Engineer: The target is a response regulator from Azospirillum, possibly just one domain of it. The site is a largely helical surface where greasy side chains lie beside charged ones. How does a binder cover the first kind while accommodating the second?

Target sequence: MQIMIVEDDAVAALSFETILRFHGHEIIGPFSCPSDVFKALQGGIPDLVLMNIDLKGNASGLDCARVLFKRYGIPVVFISGDADKAQLGRDVALGYMPKPMSENTMLSGMHAIEELMQGRTPKHIPAGLEVFQHP

Starting minibinder, 67 residues: MDILEILIRLRGRLYESGDPILVELARDVVEIIDDARRDPSRRSQVVAFERLLRAIRRYARRRRRRR

Structure prediction before any mutation:
Amino acid sequence: MQIMIVEDDAVAALSFETILRFHGHEIIGPFSCPSDVFKALQGGIPDLVLMNIDLKGNASGLDCARVLFKRYGIPVVFISGDADKAQLGRDVALGYMPKPMSENTMLSGMHAIEELMQGRTPKHIPAGLEVFQHP
Amino acid sequence: MDILEILIRLRGRLYESGDPILVELARDVVEIIDDARRDPSRRSQVVAFERLLRAIRRYARRRRRRR
């Protein structure tokens, strides 16, 4: 899958990128701010965006997700340590994954997200992943 | 992606960052690359991947300083 990552903690972004690349995904970014997302779309549409909503100016991250989903049809999954913030975007995101997040949670979460994107009910939803958009 | 390709790309980015902590991580990455080149097996690739993740986490803790 081609995955765009938006995360302002450079080391967290390296971890996400490393895990996902090692398991066969292509990564766009990582980007530290939502404005870079729209520039990157000129080069192609990703299959999924992983959006950290705890960024500085996190309101713009939610607005970015709204545009990505409603205007471009691009699936968005939030990464957050704050479930209440993630709930604010439940109408535009597939769901959210927790922070901090283990490698196993990331991989299990990505499998569940892939099934959702194919219109199927995931066989397993790892602890901490919450699905907003059910098929 | 092959772990060697991941490591080689990361090494370059870390050295060019200008951050002393990330440059130290780059030196750990060089050692992981050297070991991984000697043994191309899948087990060796998994070991290299786990070493990389541990190194990233160790340097993340060093960067997170709060008073």
């Amino acid at each position: 899958m081609q995955i765009m990552i938006v995360e302002d903690d450079a080391v967290a972004a390296l971890s996400f990128e490393t895990i996902l690349r090692f398991h066969g995904h292509e990564i766009i970014g990582p980007f530290s701010c939502p404005s870079d997302v729209f520039k990157a779309l000129q080069g192609g549409i990703p299959d999924l965006v992983l959006m950290n909503i705890d960024l500085k100016g996190n309101a713009s991250g939610l607005d970015c997700a709204r545009v990505l989903f409603k205007r471009y049809g691009i699936p968005v999954v939030f990464i957050s340590g704050d479930a209440d913030k993630a709930q604010l975007g439940r109408d535009v995101a597939l769901g959210y994954m927790p922070k901090p997040m283990s490698e196993n949670t990331m991989l299990s979460g990505m499998h569940a997200i892939e099934e959702l994107m194919q219109g199927r009910t995931p066989k397993h939803i790892p602890a901490g992943l919450e699905v907003f958009q059910h098929p | 992606m092959d772990i060697l390709e991941i490591l080689i790309r990361l090494r370059g980015r870390l050295y060019e960052s200008g951050d002393p902590i990330l440059v130290e991580l780059a030196r750990d990455v060089v050692e992981i690359i050297d070991d991984a080149r000697r043994d191309p097996s899948r087990r060796s690739q998994v070991v290299a991947f786990e070493r990389l993740l541990r190194a990233i986490r160790r340097y993340a803790r060093r960067r997170r300083r709060r008073r």

Analyst: The structures and outcomes here all come from a prediction model, and real binding may differ.

Engineer: The first trial is L14Y/L53F. The binder's Leu14, in helix 1, grazes the target's own Leu14, and its Leu53, in helix 3, rests against target Thr18, Ile19 and Glu103. What is the verdict?

Analyst: Strongly detrimental, by prediction. No reliable bound arrangement emerges. The rings may be too bulky, but neither swap can be blamed alone.

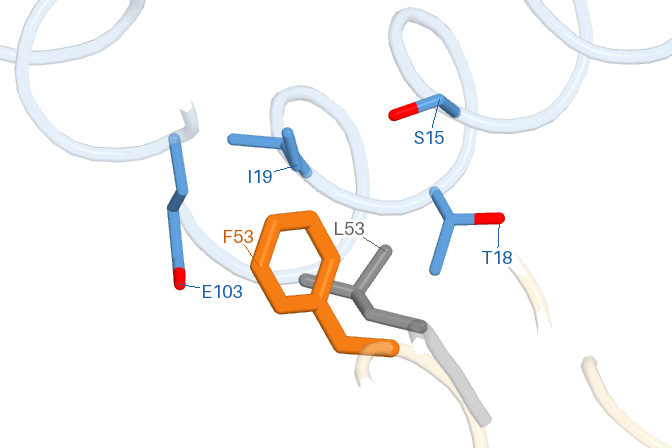
L53F near target Ser15, Thr18, Ile19 and Glu103, with the old side chain gray, the new one orange and target residues blue. Here and below, any dashes link polar atoms that lie close in one sampled model; the text counts only contacts that most of the models share.

Engineer: Would L14P alone, at that lightly touching binder position, be a gain or a loss?

Analyst: A large predicted loss, with no dependable pose. Proline lacks the backbone hydrogen a helix needs, so it probably disrupts helix 1.

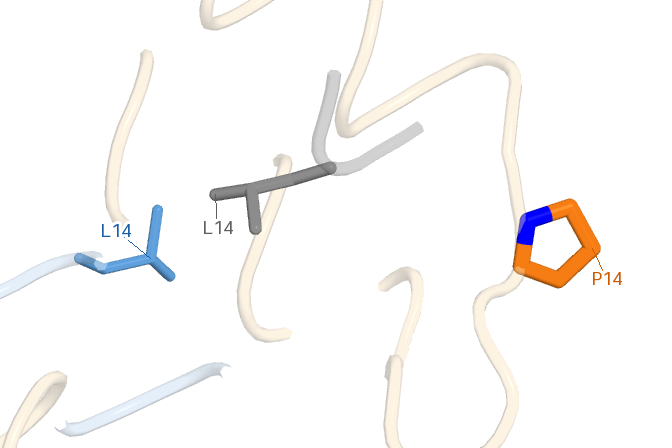
L14P overlaid on the earlier pose, beside target Leu14.

Engineer: Binder Phe49, in helix 3, lies against target Thr18, Ile19, Phe22, His23 and Glu103. Should F49Y bind worse than the starting design?

Analyst: No, it is expected to bind better, and becomes the best design so far. Tyrosine keeps those contacts and adds a hydrogen bond to Glu103. A ring tipped with a hydroxyl seems to suit a greasy patch with an acid at its edge.

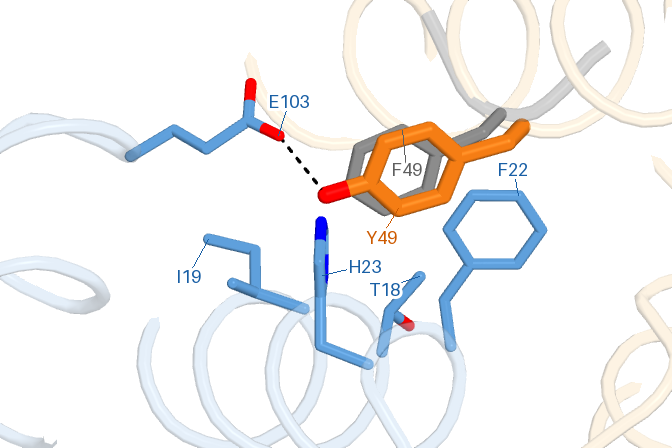
F49Y among target Thr18, Ile19, Phe22, His23 and Glu103.

Engineer: How would I6V/Y49I change engagement? Binder Ile6, in helix 1, touches target Arg21 and Phe22, and Tyr49 has the contacts just described.

Analyst: It sharply weakens predicted engagement, leaving no credible pose. Both side chains shrink, and position 49 loses its ring and hydroxyl. Either change could be responsible.

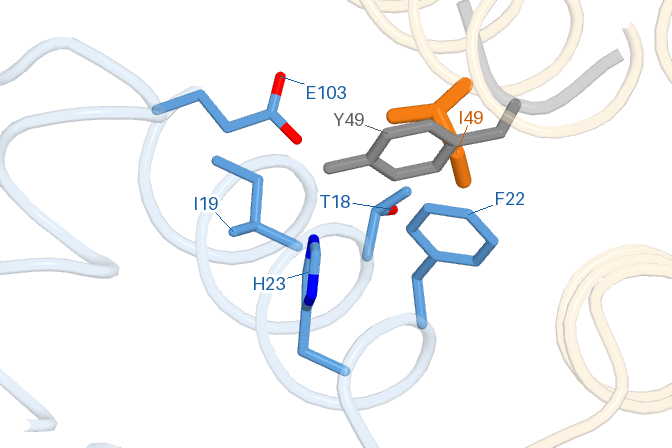
Y49I with target Thr18, Ile19, Phe22, His23 and Glu103.

Engineer: Binder Leu10, in helix 1, contacts target Leu14, and Arg63, in helix 3, contacts target Val11. How does L10Y/R63H rank against the best design so far?

Analyst: The variant is predicted to be stronger, and both swaps carry forward. Tyr10 lies against target Ala13 and Leu14 and hydrogen-bonds to Glu17 and the Ala13 backbone, while His63 has no lasting contact.

The binder also shifts. Its Glu5 and Arg9 form salt bridges with target Arg21 and Glu17 respectively, and its Arg13 meets Ala10. Its Met1 loses a backbone hydrogen bond to Arg21, and Ile3 and Ile6 leave Phe22. The new polar contacts plausibly outweigh those losses, though neither swap is isolated.

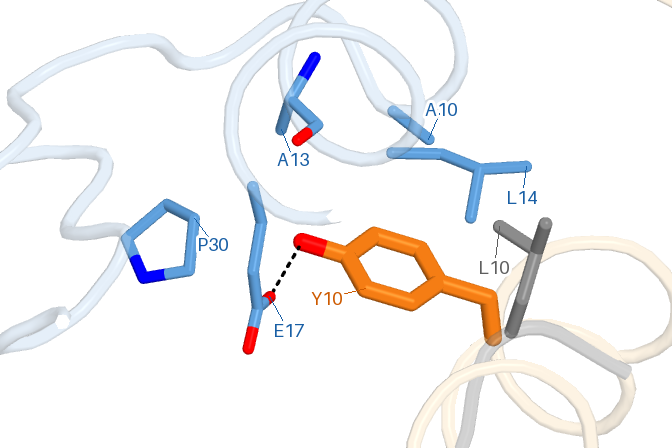
L10Y, with the old binder overlaid on the new pose, near target Ala10, Ala13, Leu14, Glu17 and Pro30.

Engineer: Binder Leu25, in helix 2, touches target Val11, and Tyr49 still bonds to Glu103. Your verdict on L25V/Y49M?

Analyst: Very detrimental in the model. Val25 falls away from the target, and Met49 keeps only Thr18 and Phe22, without the hydrogen bond. Both losses may contribute.

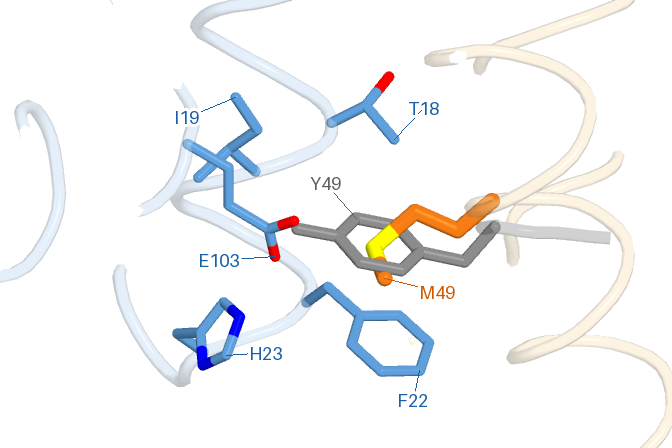
Y49M beside target Thr18, Ile19, Phe22, His23 and Glu103.

Engineer: Is Y49W, in the same patch between target Phe22 and Glu103, a gain or a loss?

Analyst: A heavy predicted loss, and the binder finds no convincing placement. Being aromatic is apparently not enough. Tryptophan is wider and cannot put a donor where tyrosine's hydroxyl sits.

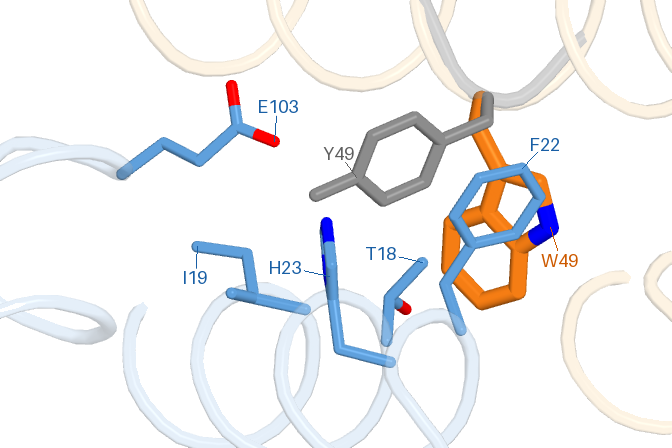
Y49W overlaid on the earlier pose, with target Thr18, Ile19, Phe22, His23 and Glu103.

Engineer: Binder Ile6 now touches target Arg21, and Leu52, in helix 3, covers target Leu14 and Thr18. Should I6K/L52Y bind worse than the best design so far?

Analyst: Yes, far worse by prediction, with no trustworthy pose. Lysine might repel Arg21, or tyrosine might crowd the target helix. This trial cannot separate the two.

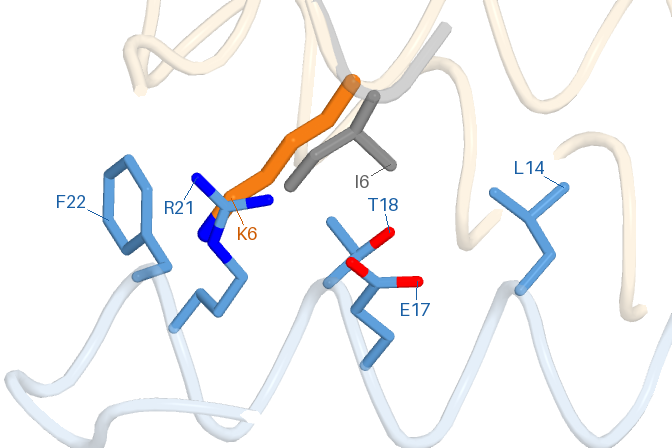
I6K overlaid on the earlier pose, near target Leu14, Glu17, Thr18, Arg21 and Phe22.

Engineer: Arg67, at the binder's tail, has no stable target contact. How would R67Y change engagement?

Analyst: Predicted engagement stays about the same, so the swap is not kept. Yet Tyr67 touches target Asp9, Val11 and Ala12, hydrogen-bonds to Asp9 and makes a backbone bond with Met101. Binder Arg65 also pairs with Asp9, and Arg66 reaches Pro100. The contacts do not explain the flat result, although pinning down a flexible tail may cost as much as it gains.

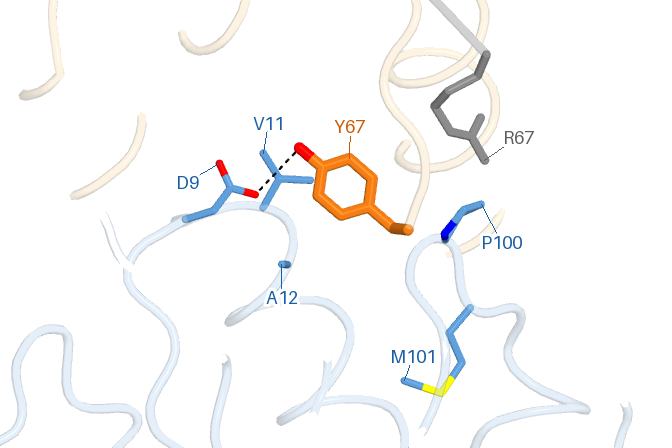
R67Y, with the old binder overlaid on the new pose, near target Asp9, Val11, Ala12, Pro100 and Met101.

Engineer: Y49N replaces the ring lying against target Thr18, Ile19 and Phe22. Which binds more strongly, this variant or the best design so far?

Analyst: The best design so far, by a wide predicted margin. The variant has no reliable pose. Asparagine can donate hydrogen bonds, but is probably too short and polar to fill the patch.

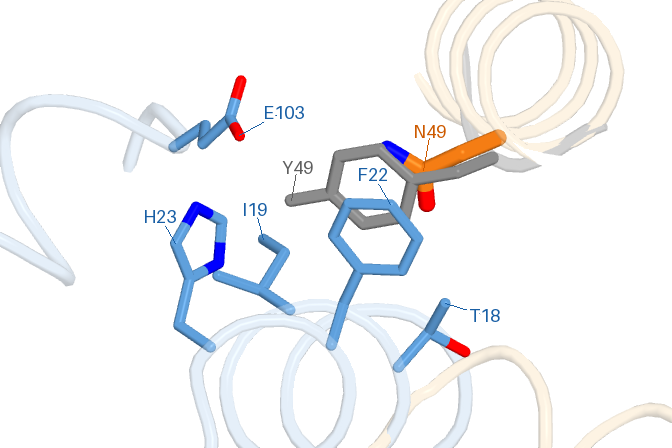
Y49N overlaid on the earlier pose, with target Thr18, Ile19, Phe22, His23 and Glu103.

Engineer: What is the verdict on L52K, where the binder's leucine covers target Leu14 and Thr18?

Analyst: Severely detrimental, as modelled, with no settled placement. The likely cost is burying a charge on a mostly nonpolar surface that leucine fits well.

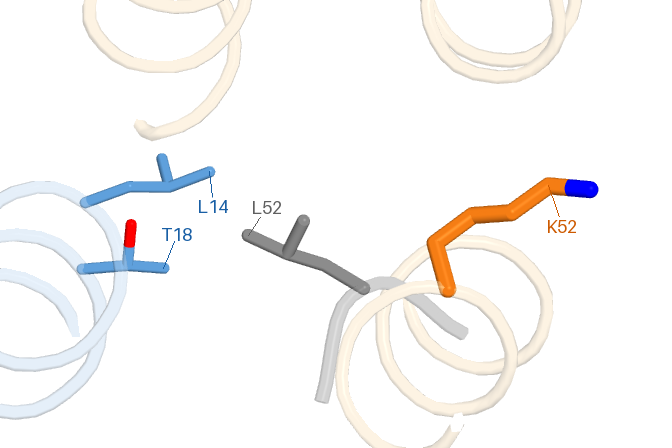
L52K overlaid on the earlier pose, beside target Leu14 and Thr18.

Engineer: Met1, at the binder's free end, only brushes target Arg21 and Phe22, and Ala60, in helix 3, now has no persistent contact. Is M1F/A60Q a gain or a loss?

Analyst: A predicted gain, making this the best design so far. Phe1 settles against target Thr18, Arg21 and Phe22. Gln60 just grazes Pro100, and binder Arg42 loses its contact with Phe22. The ring's broader coverage is the likelier cause, but the swaps are only seen together.

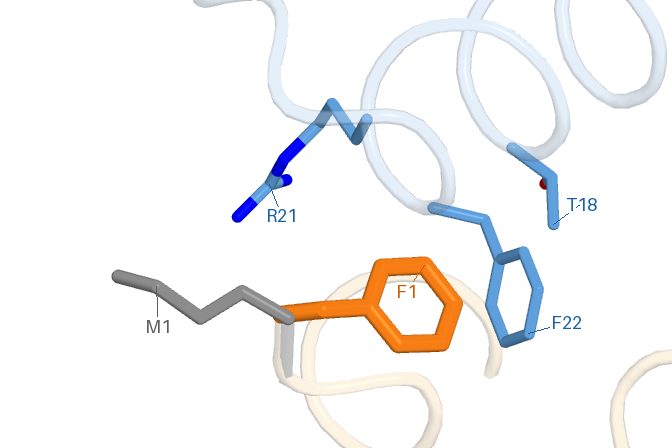
M1F against target Thr18, Arg21 and Phe22.

Engineer: Binder Tyr59, in helix 3, leans on target Val11. Should Y59R bind worse?

Analyst: Yes, it is expected to be worse. Arg59 makes no steady contact, probably because a flexible, charged side chain prefers water to covering valine.

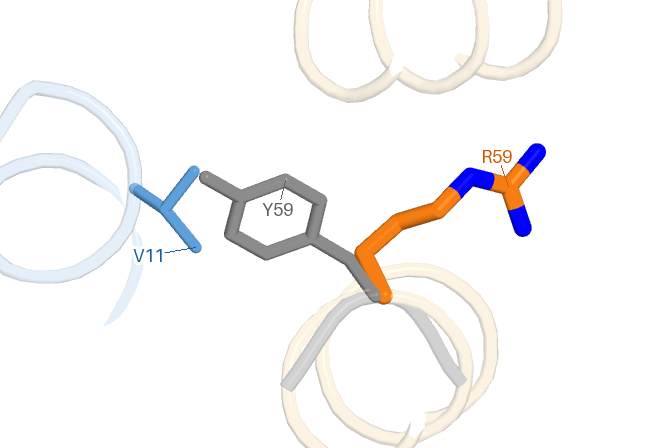
Y59R near target Val11.

Engineer: Binder Glu5 pairs with target Arg21 while sitting near the like-charged Glu17, and Tyr10 bonds to Glu17 and the Ala13 backbone. How would E5Q/Y10F affect engagement?

Analyst: The model has it weakening greatly. Gln5 loses contact, and Phe10 touches target Ala10 and Leu14 but makes neither hydrogen bond. Binder Phe1 also leaves Thr18. This suggests the polar links matter, without showing which matters most.

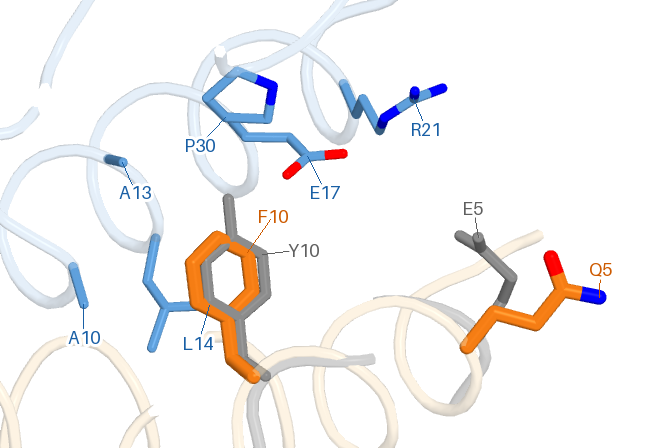
E5Q/Y10F near target Ala10, Ala13, Leu14, Glu17, Arg21 and Pro30.

Engineer: How does L52Y/Y59N rank against the best design so far? Binder Leu52 covers target Leu14 and Thr18, and Tyr59 covers Val11.

Analyst: The best design so far is predicted to be much stronger, and the variant cannot be placed with confidence. Both trials containing L52Y fare badly, which hints at crowding, but each includes another swap. Here asparagine may also leave Val11 uncovered.

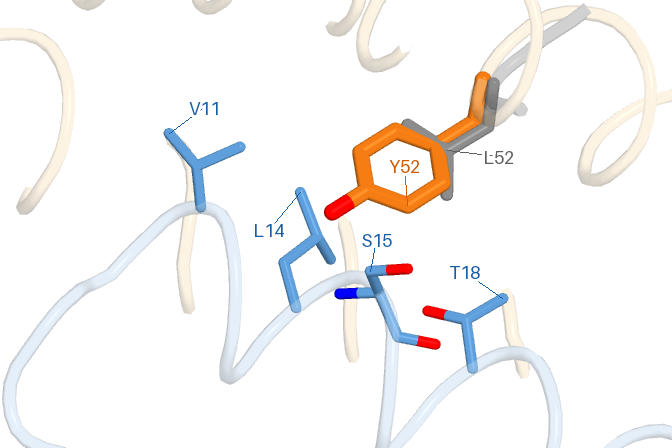
L52Y overlaid on the earlier pose, with target Val11, Leu14, Ser15 and Thr18.

Engineer: Binder Tyr49 now contacts target Thr18, Ile19 and Phe22 and bonds to Glu103, while Arg64, in helix 3, skims Pro100. Verdict on Y49R/R64G?

Analyst: Highly detrimental, by prediction. Arg49 forms a salt bridge with Glu103 and keeps Phe22, but gives up Thr18 and Ile19. Gly64 has no stable contact. The pose shifts, taking binder Val46 off Phe22 and Leu53 off Glu103. A salt bridge seems a poor substitute for the ring's fit, though glycine may also loosen the helix.

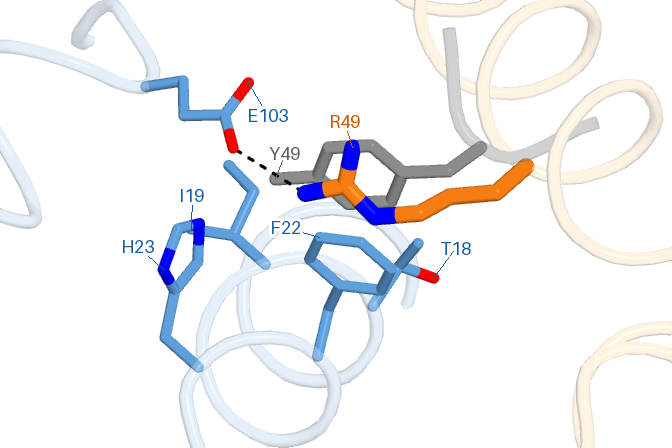
Y49R among target Thr18, Ile19, Phe22, His23 and Glu103.

Engineer: Binder Leu14 lightly touches target Ala10, Val11 and Leu14, and binder Leu25 rests on Val11. Would L14V/L25R be a gain or a loss?

Analyst: A large loss is predicted. Val14 only grazes Ala10 and Arg25 leaves the target, although binder Arg65 picks up Asp9. Both swaps uncover Val11, and they may also disturb the binder's own packing.

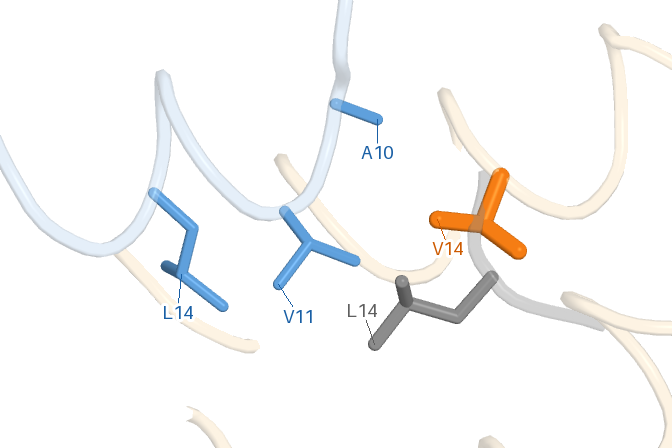
L14V near target Ala10, Val11 and Leu14.

Engineer: Which design comes out best overall?

Analyst: The one carrying M1F/L10Y/F49Y/A60Q/R63H. It is predicted to bind far better than the start, with a confidently modelled interface.

Final sequence: FDILEILIRYRGRLYESGDPILVELARDVVEIIDDARRDPSRRSQVVAYERLLRAIRRYQRRHRRRR

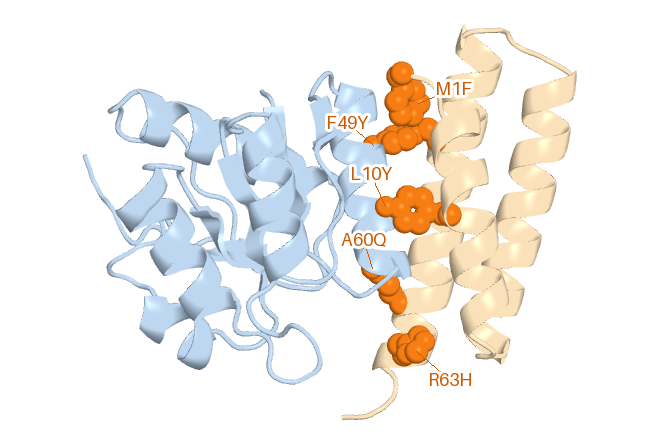
The final complex, with the target pale blue, the binder pale orange and side chains that differ from the start as orange spheres.

Engineer: So what does this target want from a binder?

Analyst: The predictions favor close nonpolar packing with polar groups matched at its edges. The clearest case is binder Tyr49, whose ring covers target Thr18, Ile19 and Phe22 while its hydroxyl reaches Glu103. Phenylalanine there is plainly weaker in the model, and every other replacement fares far worse, alone or paired.

In helix 1, the favored arrangement has Tyr10 bonding to target Glu17 and the Ala13 backbone, with Glu5 opposite Arg21 and Arg9 opposite Glu17. The nearby Phe1 covers target Phe22. That evidence comes from paired swaps, so individual credit is less certain.

Along helix 3, the predictions favor aliphatic Leu52, Leu53 and Ile56 over the target's Leu14-to-Ile19 stretch, with binder Tyr59 and Leu25 covering Val11. They argue against positive charges at binder positions 52 and 59, proline in helix 1 and, more tentatively, larger rings at 52 and 53. Extra contacts from the tail bring no clear predicted benefit.